# Mutating a minibinder against a tRNA methyltransferase

A lysine on one strand of the target stood out at this site, as the hydrogen-bonding partner for the starting binder's backbone amid largely nonpolar contacts. The target was tRNA (guanine-N(7)-)-methyltransferase from an Actinomycetes bacterium, and the binder was a 69-residue miniprotein. All structures and binding outcomes here came from computer prediction, not measurement.

Target sequence: MEPMTNRSYRLRGVRITPSQQAARDNLWAKYGVACAESQIDLDSLFTKKQPIIMEIGYGMGEATWQIAKANPDINYLGVEVHMPGAGKLMAKLAENEVANVRLIERDVFEVFHYLIKDASLDGVHLFFPDPWPKKRHFKRRIIQERFLSEVAAKLKPGGYLHIATDWVPYAEWITEVFSKTNLFAGGVIARPDWRPLTRFEGQGISKDHAVNDFKYLKI

Starting binder: DERERLEKRIERIAKEMSEVRKKIRILALAALNVSFPEWFPFSKEIRELTKELKRLRKILRKLEKELER

Structure prediction before any mutation:
């Protein structure tokens, strides 16, 4: 009789054919970063030595593949914990012949702590982080002093952090958090042409969901 | 007086560091809406000024230790 935990594990997964599994494994071999316990030589992940931009929380990757396709002279390193996002993004990357992206499936603070050499990133993108609107959840917001310190350590001097949010109270939070640090200089910017419009940006205007882009340079 | 000379040098180095930090901030703000590749010269200059800050900080630390003798 098989253990209950073994059977429970199988029932939690989606059953796929051996052919579907092989296709997924091939995509990961091409775009994924192998499990690593120590700092990665980031340039070795890519075929060209180019500026490296990390995207934190690429979600389903719709912006990620479009940005990478539009900017072939930049290398993009995506970090996300959710498995379905990586699969969907890899399919889009292959479909659109995008070669300048590599993906890490781990928590970003673990990635910073174990895998990223200090002063090695040219930029960081953080698009639409969860605003945690209830006051009791504010400690869950990623944009806080610790995050600023971690990003600053991994950015080259003059490297940038670009944040987008679609909720005005969170834009105010970002402004307040950055007003208390000497690690960055910056503020609100116009949406750059290379950042694709979201579904909501393209179709409607909401008083409470105006989109703000921020750019902060490490100083 | 040797102590007074050290204190004046410390003050001069601290002021020089403050001016370098101001230059870095001005460059950073000038680069906010500049896209790659035009952004690269700004980033490179900020890196050079950061190296200068590190050099000045080392000098300042040495002078502060000498003052404590």
């Amino acid at each position: 009789m098989e253990p209950m935990t073994n059977r429970s594990y199988r029932l939690r997964g989606v059953r796929i054919t051996p052919s579907q599994q092989a296709a997924r494994d091939n995509l990961w071999a091409k775009y994924g970063v192998a499990c690593a316990e120590s700092q990665i030589d980031l340039d070795s992940l890519f075929t060209k030595k180019q500026p490296i931009i990390m995207e934190i929380g690429y979600g389903m990757g719709e912006a990620t593949w479009q940005i990478a396709k539009a900017n072939p002279d930049i290398n993009y390193l995506g970090v996300e914990v959710h498995m379905p996002g990586a699969g969907k993004l890899m399919a889009k990357l292959a479909e659109n012949e995008v070669a300048n992206v590599r993906l890490i499936e781990r928590d970003v603070f673990e990635v910073f702590h174990y895998l990223i050499k200090d002063a090695s990133l040219d930029g960081v993108h953080l698009f639409f982080p969860d605003p945690w609107p209830k006051k009791r959840h504010f400690k869950r917001r990623i944009i806080q002093e610790r995050f600023l310190s971690e990003v600053a350590a991994k950015l080259k001097p003059g490297g940038y952090l670009h944040i987008a949010t679609d909720w005005v109270p969170y834009a105010e939070w970002i402004t307040e958090v950055f007003s208390k640090t000497n690690l960055f200089a910056g503020g609100v910017i116009a949406r750059p042409d290379w950042r694709p419009l979201t579904r909501f940006e393209g179709q409607g205007i909401s008083k409470d969901h105006a989109v703000n882009d921020f750019k902060y340079l490490k100083i | 007086d040797e102590r007074e000379r050290l204190e004046k040098r410390i003050e001069r180095i601290a002021k020089e560091m403050s001016e370098v930090r101001k230059k870095i901030r001005i460059l950073a703000l000038a680069a906010l809406n500049v896209s790659f590749p035009e952004w690269f010269p700004f980033s490179k200059e900020i890196r050079e000024l950061t190296k200068e800050l590190k050099r000045l900080r080392k000098i300042l630390r040495k002078l502060e230790k000498e003052l404590e003798r």

The binder's first helix lay along target A185, G186, L217 and I219. The loop after it reached target P51, I74 and I189, and the second helix covered target P157 through Y160. The lysine was target K215. Each mutant was compared with the parent sequence, meaning the best design up to that point.

## L32F/S35M

L32F/S35M was predicted to bind far more weakly than the parent sequence. Binder L32, in the first helix, had rested against target G186 and K215 and made a backbone hydrogen bond to K215, while loop residue S35 only grazed target W194. The model could not place the mutant reliably. Both side chains grew, so crowding was plausible, but neither mutation could be blamed individually.

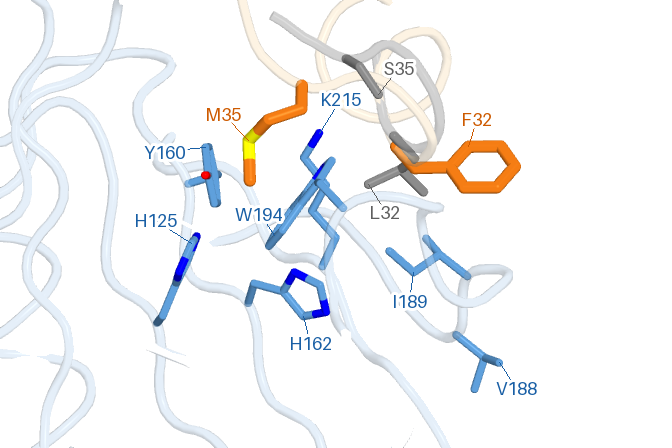
L32F/S35M laid onto the parent's pose near target W194 and K215, with old side chains gray, new ones orange and target residues blue. Dashes in these pictures mark polar contacts in a single prediction; a bond that most other predictions lack is treated as absent in the text.

## L32H

L32H underperformed in silico. Its binding position was uncertain, so no new contacts could be read. A rigid, polar ring may have fitted poorly where the binder's leucine had met target G186 and K215.

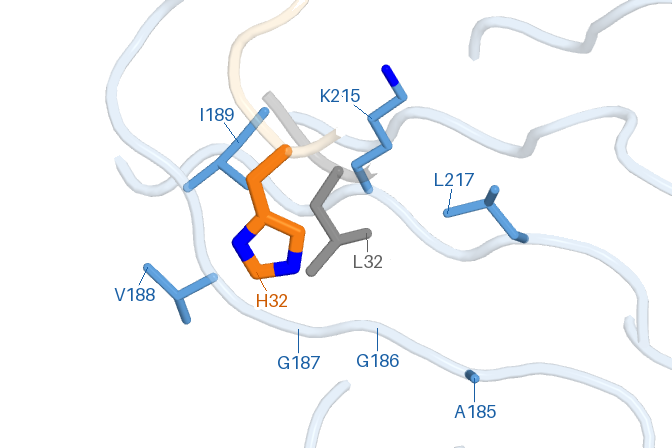
L32H beside target G186, K215 and L217.

## R47N

The model rated R47N less likely to bind. Binder R47, in the second helix, had leaned against target P157, and the mutant had no dependable placement. Arginine has a long aliphatic stem that can cover a proline ring, a reach that asparagine probably lacked.

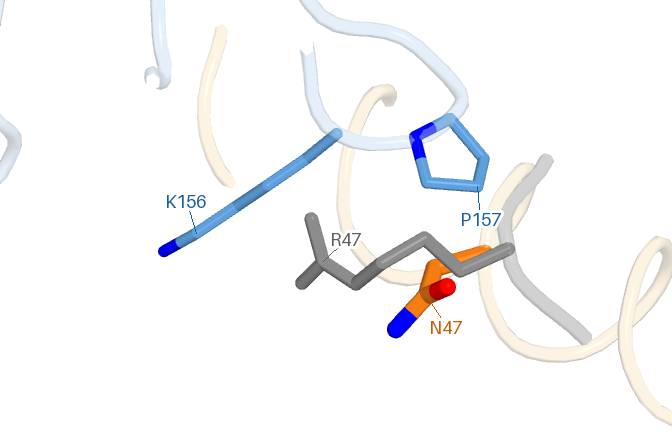
R47N with target K156 and P157.

## N33W

N33W was predicted to impair binding. Binder loop residue N33 had touched target I189, and with tryptophan there the model settled on no clear complex. A nonpolar neighbor might seem to invite an indole, but the ring may have been too bulky for this loop.

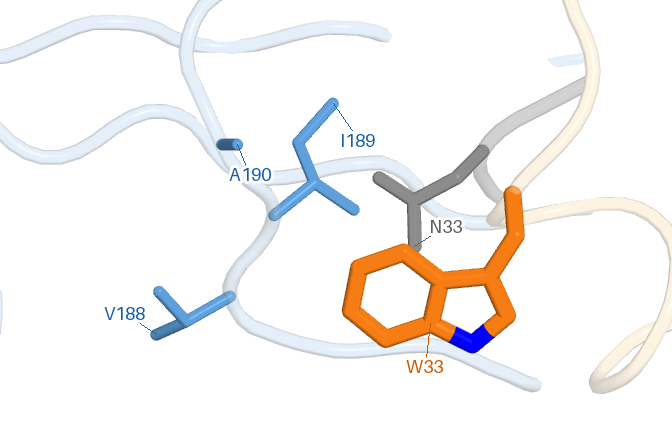
N33W next to target V188, I189 and A190.

## W39V

W39V outperformed the parent sequence in silico by a wide margin. In the binder's second helix, tryptophan had spanned target G158, G159 and Y160, whereas valine kept only Y160. Elsewhere, binder A31 gained contact with target L217 and binder F36 with target N71, while binder L29 lost its packing against target A185. Removing the large ring may have let the whole binder seat better. This mutant became the parent sequence.

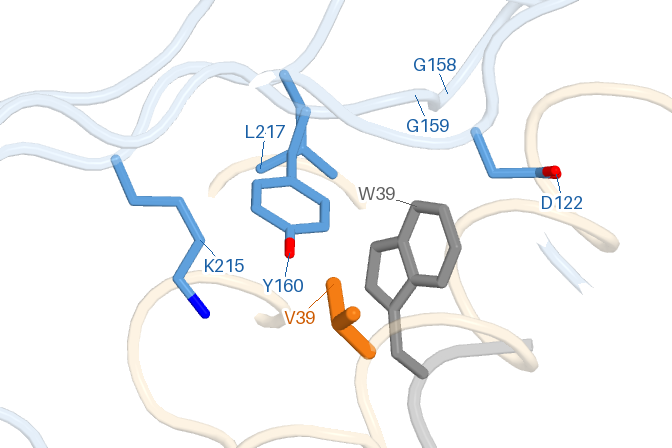
W39V against target G158, G159 and Y160.

## A28V

A28V left predicted binding about the same. In the binder's first helix, valine retained alanine's contact with target L217 and also reached target A185. There seemed to be room for a little more hydrocarbon without any clear benefit, so A28 stayed.

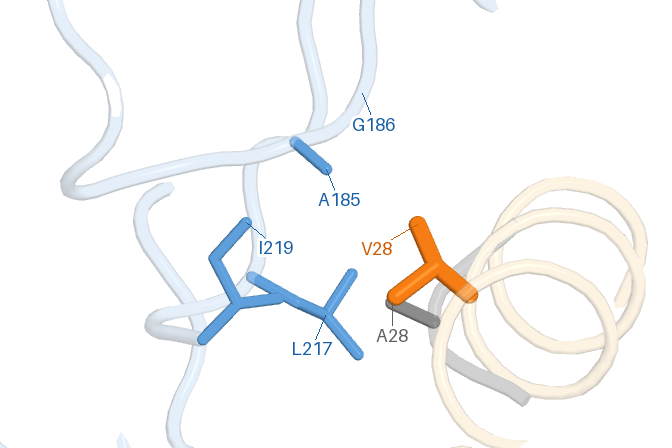
A28V near target A185 and L217.

## V39R

V39R was computed to be strongly unfavorable. Binder V39 had sat against target Y160, but the arginine mutant could not be positioned with confidence. Together with the tryptophan result, this suggested a spot suited to a compact side chain. Arginine's charge, near target K215, may have added to the cost.

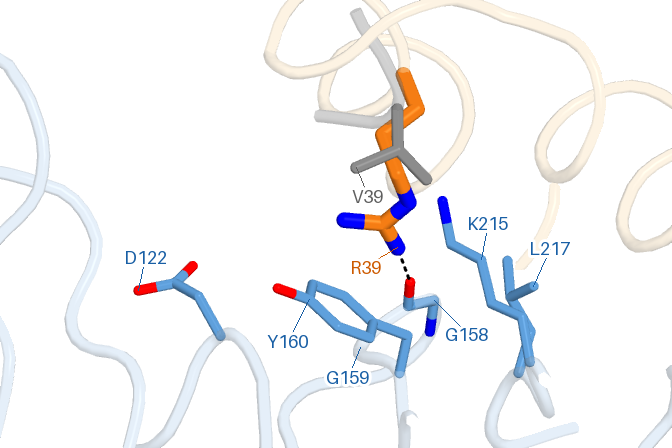
V39R among target D122, Y160 and K215.

## L32A

L32A made little difference to predicted binding and was not kept. Alanine still touched target K215 but lost target G186. Binder L29 picked up target A185 and G186, while binder A28 lost target L217 and binder A31 lost its backbone hydrogen bond to K215. These changes may have offset each other. Position 32 apparently tolerated a smaller side chain more readily than a ring.

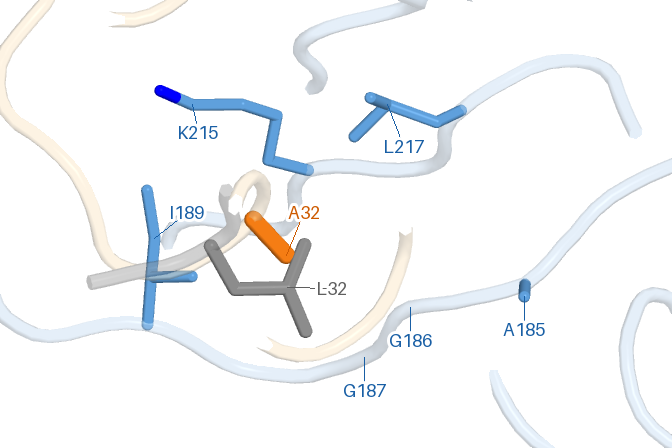
L32A facing target G186 and K215.

## I46V

With I46V, the binder was predicted to bind much more weakly. Valine in the second helix touched target G158 just as isoleucine had, and binder F40 even gained target I53. The contacts did not explain so large a penalty for one missing carbon.

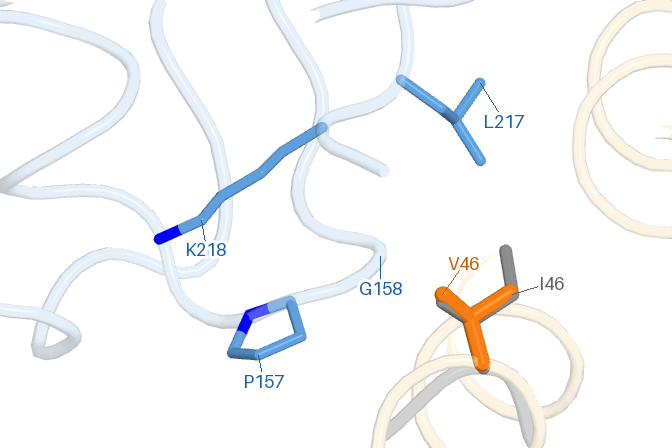
I46V alongside target P157 and G158.

## L29Y/S43G

L29Y/S43G was predicted to improve binding. In the binder's first helix, L29 had only brushed target A185 and G186, and tyrosine lay firmly against both. In the second, S43 had contacted target G158 and hydrogen-bonded to its backbone, whereas glycine just skimmed target P157 and G158. Binder R25 also gained target I219.

A flat ring can cover the exposed surface around small residues, and glycine might have allowed a closer approach. Neither mutation was tested alone, so the credit belonged to the pair, and both entered the parent sequence.

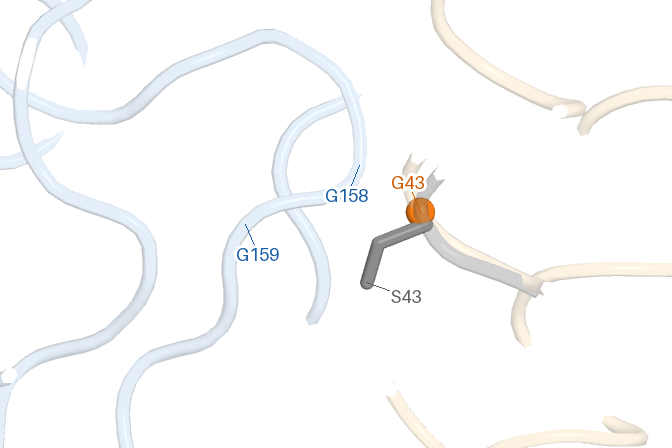
S43G, one mutation of the pair, beside target G158 and G159.

## V34E/V39M

V34E/V39M underperformed badly in silico. Glutamate in the binder's loop kept V34's backbone hydrogen bond to target K215. Methionine kept V39's contact with target Y160 and extended to K215, and binder I46 gained target P157. However, binder A31 lost both its backbone hydrogen bond to K215 and its contact with target L217, and binder F40 lost target D122. The longer side chains may have disturbed the fit around the lysine, though their effects could not be separated.

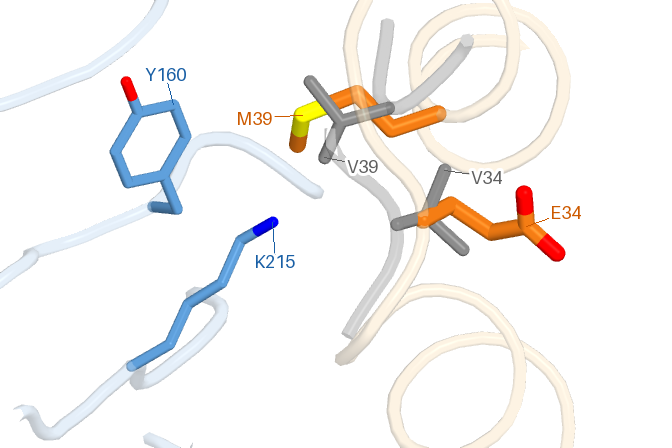
V34E/V39M around target Y160 and K215.

## F36L

By the model, F36L was more likely to bind. Phenylalanine in the binder's loop had contacted target I53, N71, I74, Y160 and W194. Leucine kept all of these except the polar N71. Its smaller, branched side chain may have fitted this aliphatic and aromatic pocket more comfortably than a rigid ring. F36L was carried forward.

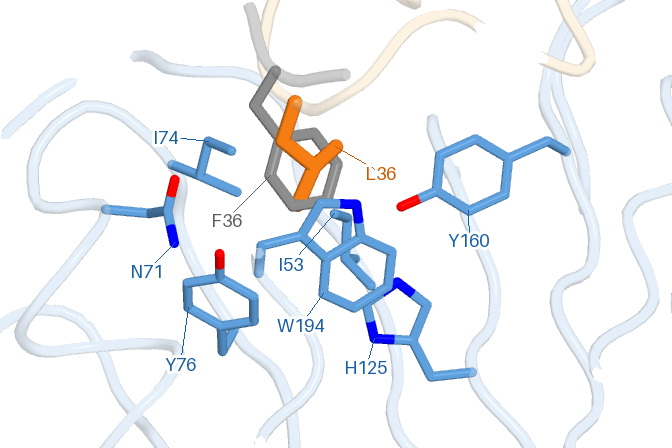
F36L amid target I53, N71, I74, Y160 and W194.

## F40V

F40V was predicted to impair binding severely. From the second helix, binder F40 had bridged target P51, I53, I74 and D122, but valine reached only P51. Binder L36 also lost target I53, and binder R47 lost its hydrogen bond to the backbone of target P157. Valine probably left this patch underfilled and loosened the neighboring contacts.

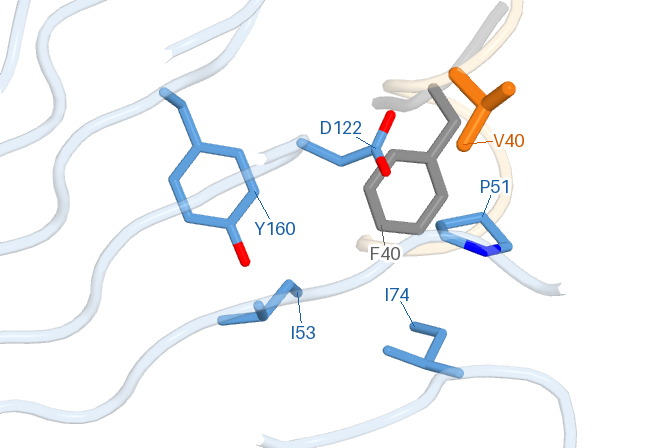
F40V by target P51, I53, I74 and D122.

## I24M

I24M performed about as well as the parent sequence in silico. Methionine in the binder's first helix met target I219 as isoleucine had, although binder L36 lost target I53. Either nonpolar side chain seemed adequate at this end of the interface, and I24 was retained.

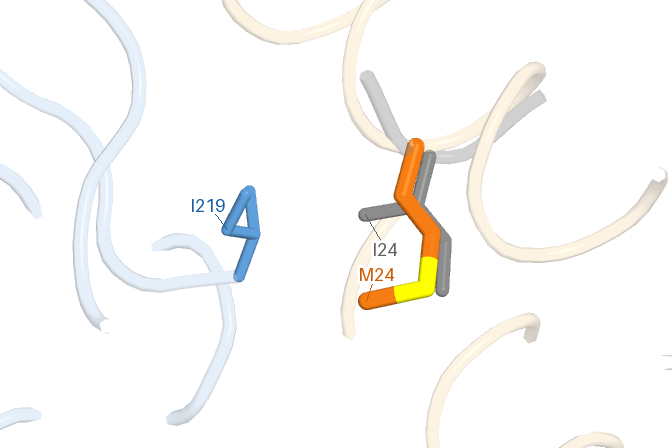
I24M next to target I219.

## L36R/I46L

L36R/I46L was computed to be highly unfavorable. Binder L36 had nestled among target I53, I74, Y160 and W194, and binder I46 had covered target G158. The mutant gave no trustworthy binding geometry. A charge in that nonpolar pocket could have been costly, but position 46 had already proved sensitive to a small change, so either mutation or both might have been responsible.

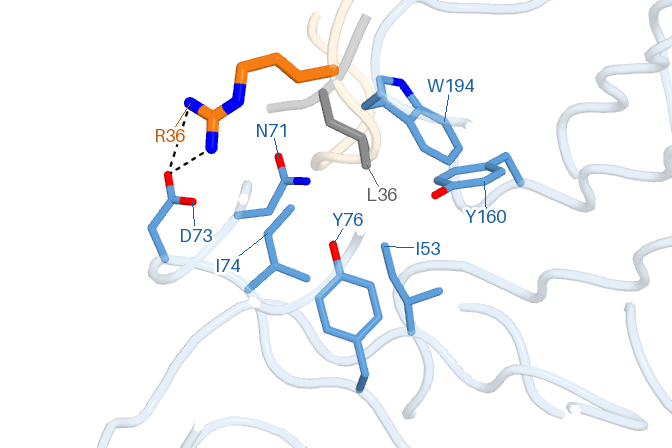
L36R, one mutation of the pair, among target I53, I74, Y160 and W194.

## What the predictions favored

The best design overall carried L29Y/F36L/W39V/S43G. It was predicted to bind far more tightly than the starting binder, with a confidently modeled interface.

Final binder: DERERLEKRIERIAKEMSEVRKKIRILAYAALNVSLPEVFPFGKEIRELTKELKRLRKILRKLEKELER

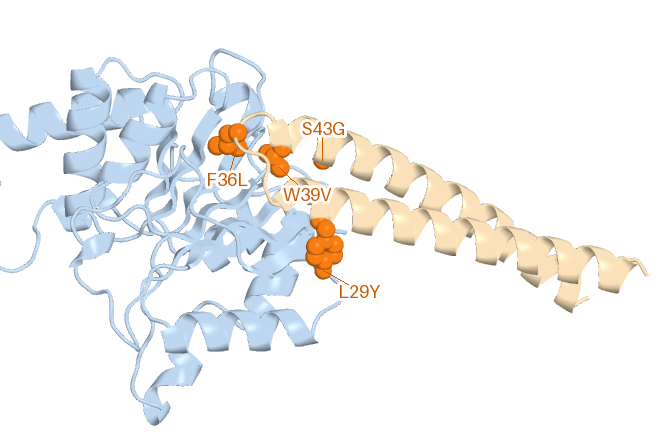
The final complex, with the target pale blue, the binder pale orange and side chains that differ from the start as orange spheres.

The predictions favored a nonpolar core of carefully matched sizes. That meant a medium aliphatic residue at binder position 36 for target I53, I74, Y160 and W194, a compact valine at 39 against target Y160, and a large phenylalanine at 40 across target P51, I53, I74 and D122.

Around that core, the favored design had backbone hydrogen bonds from binder A31 and V34 to target K215, binder I46 over target G158, and the long binder R47 against target K156 and P157. Binder Y29, over target A185 and G186, was favored together with G43. Binder positions 24, 28 and 32 tolerated the aliphatic alternatives tried.

The predictions argued against rings at binder positions 32 and 33, bulk or positive charge at 39, and shorter side chains at 40, 46 and 47. Charged residues at 34 and 36 also looked risky, although each was tested only alongside another mutation.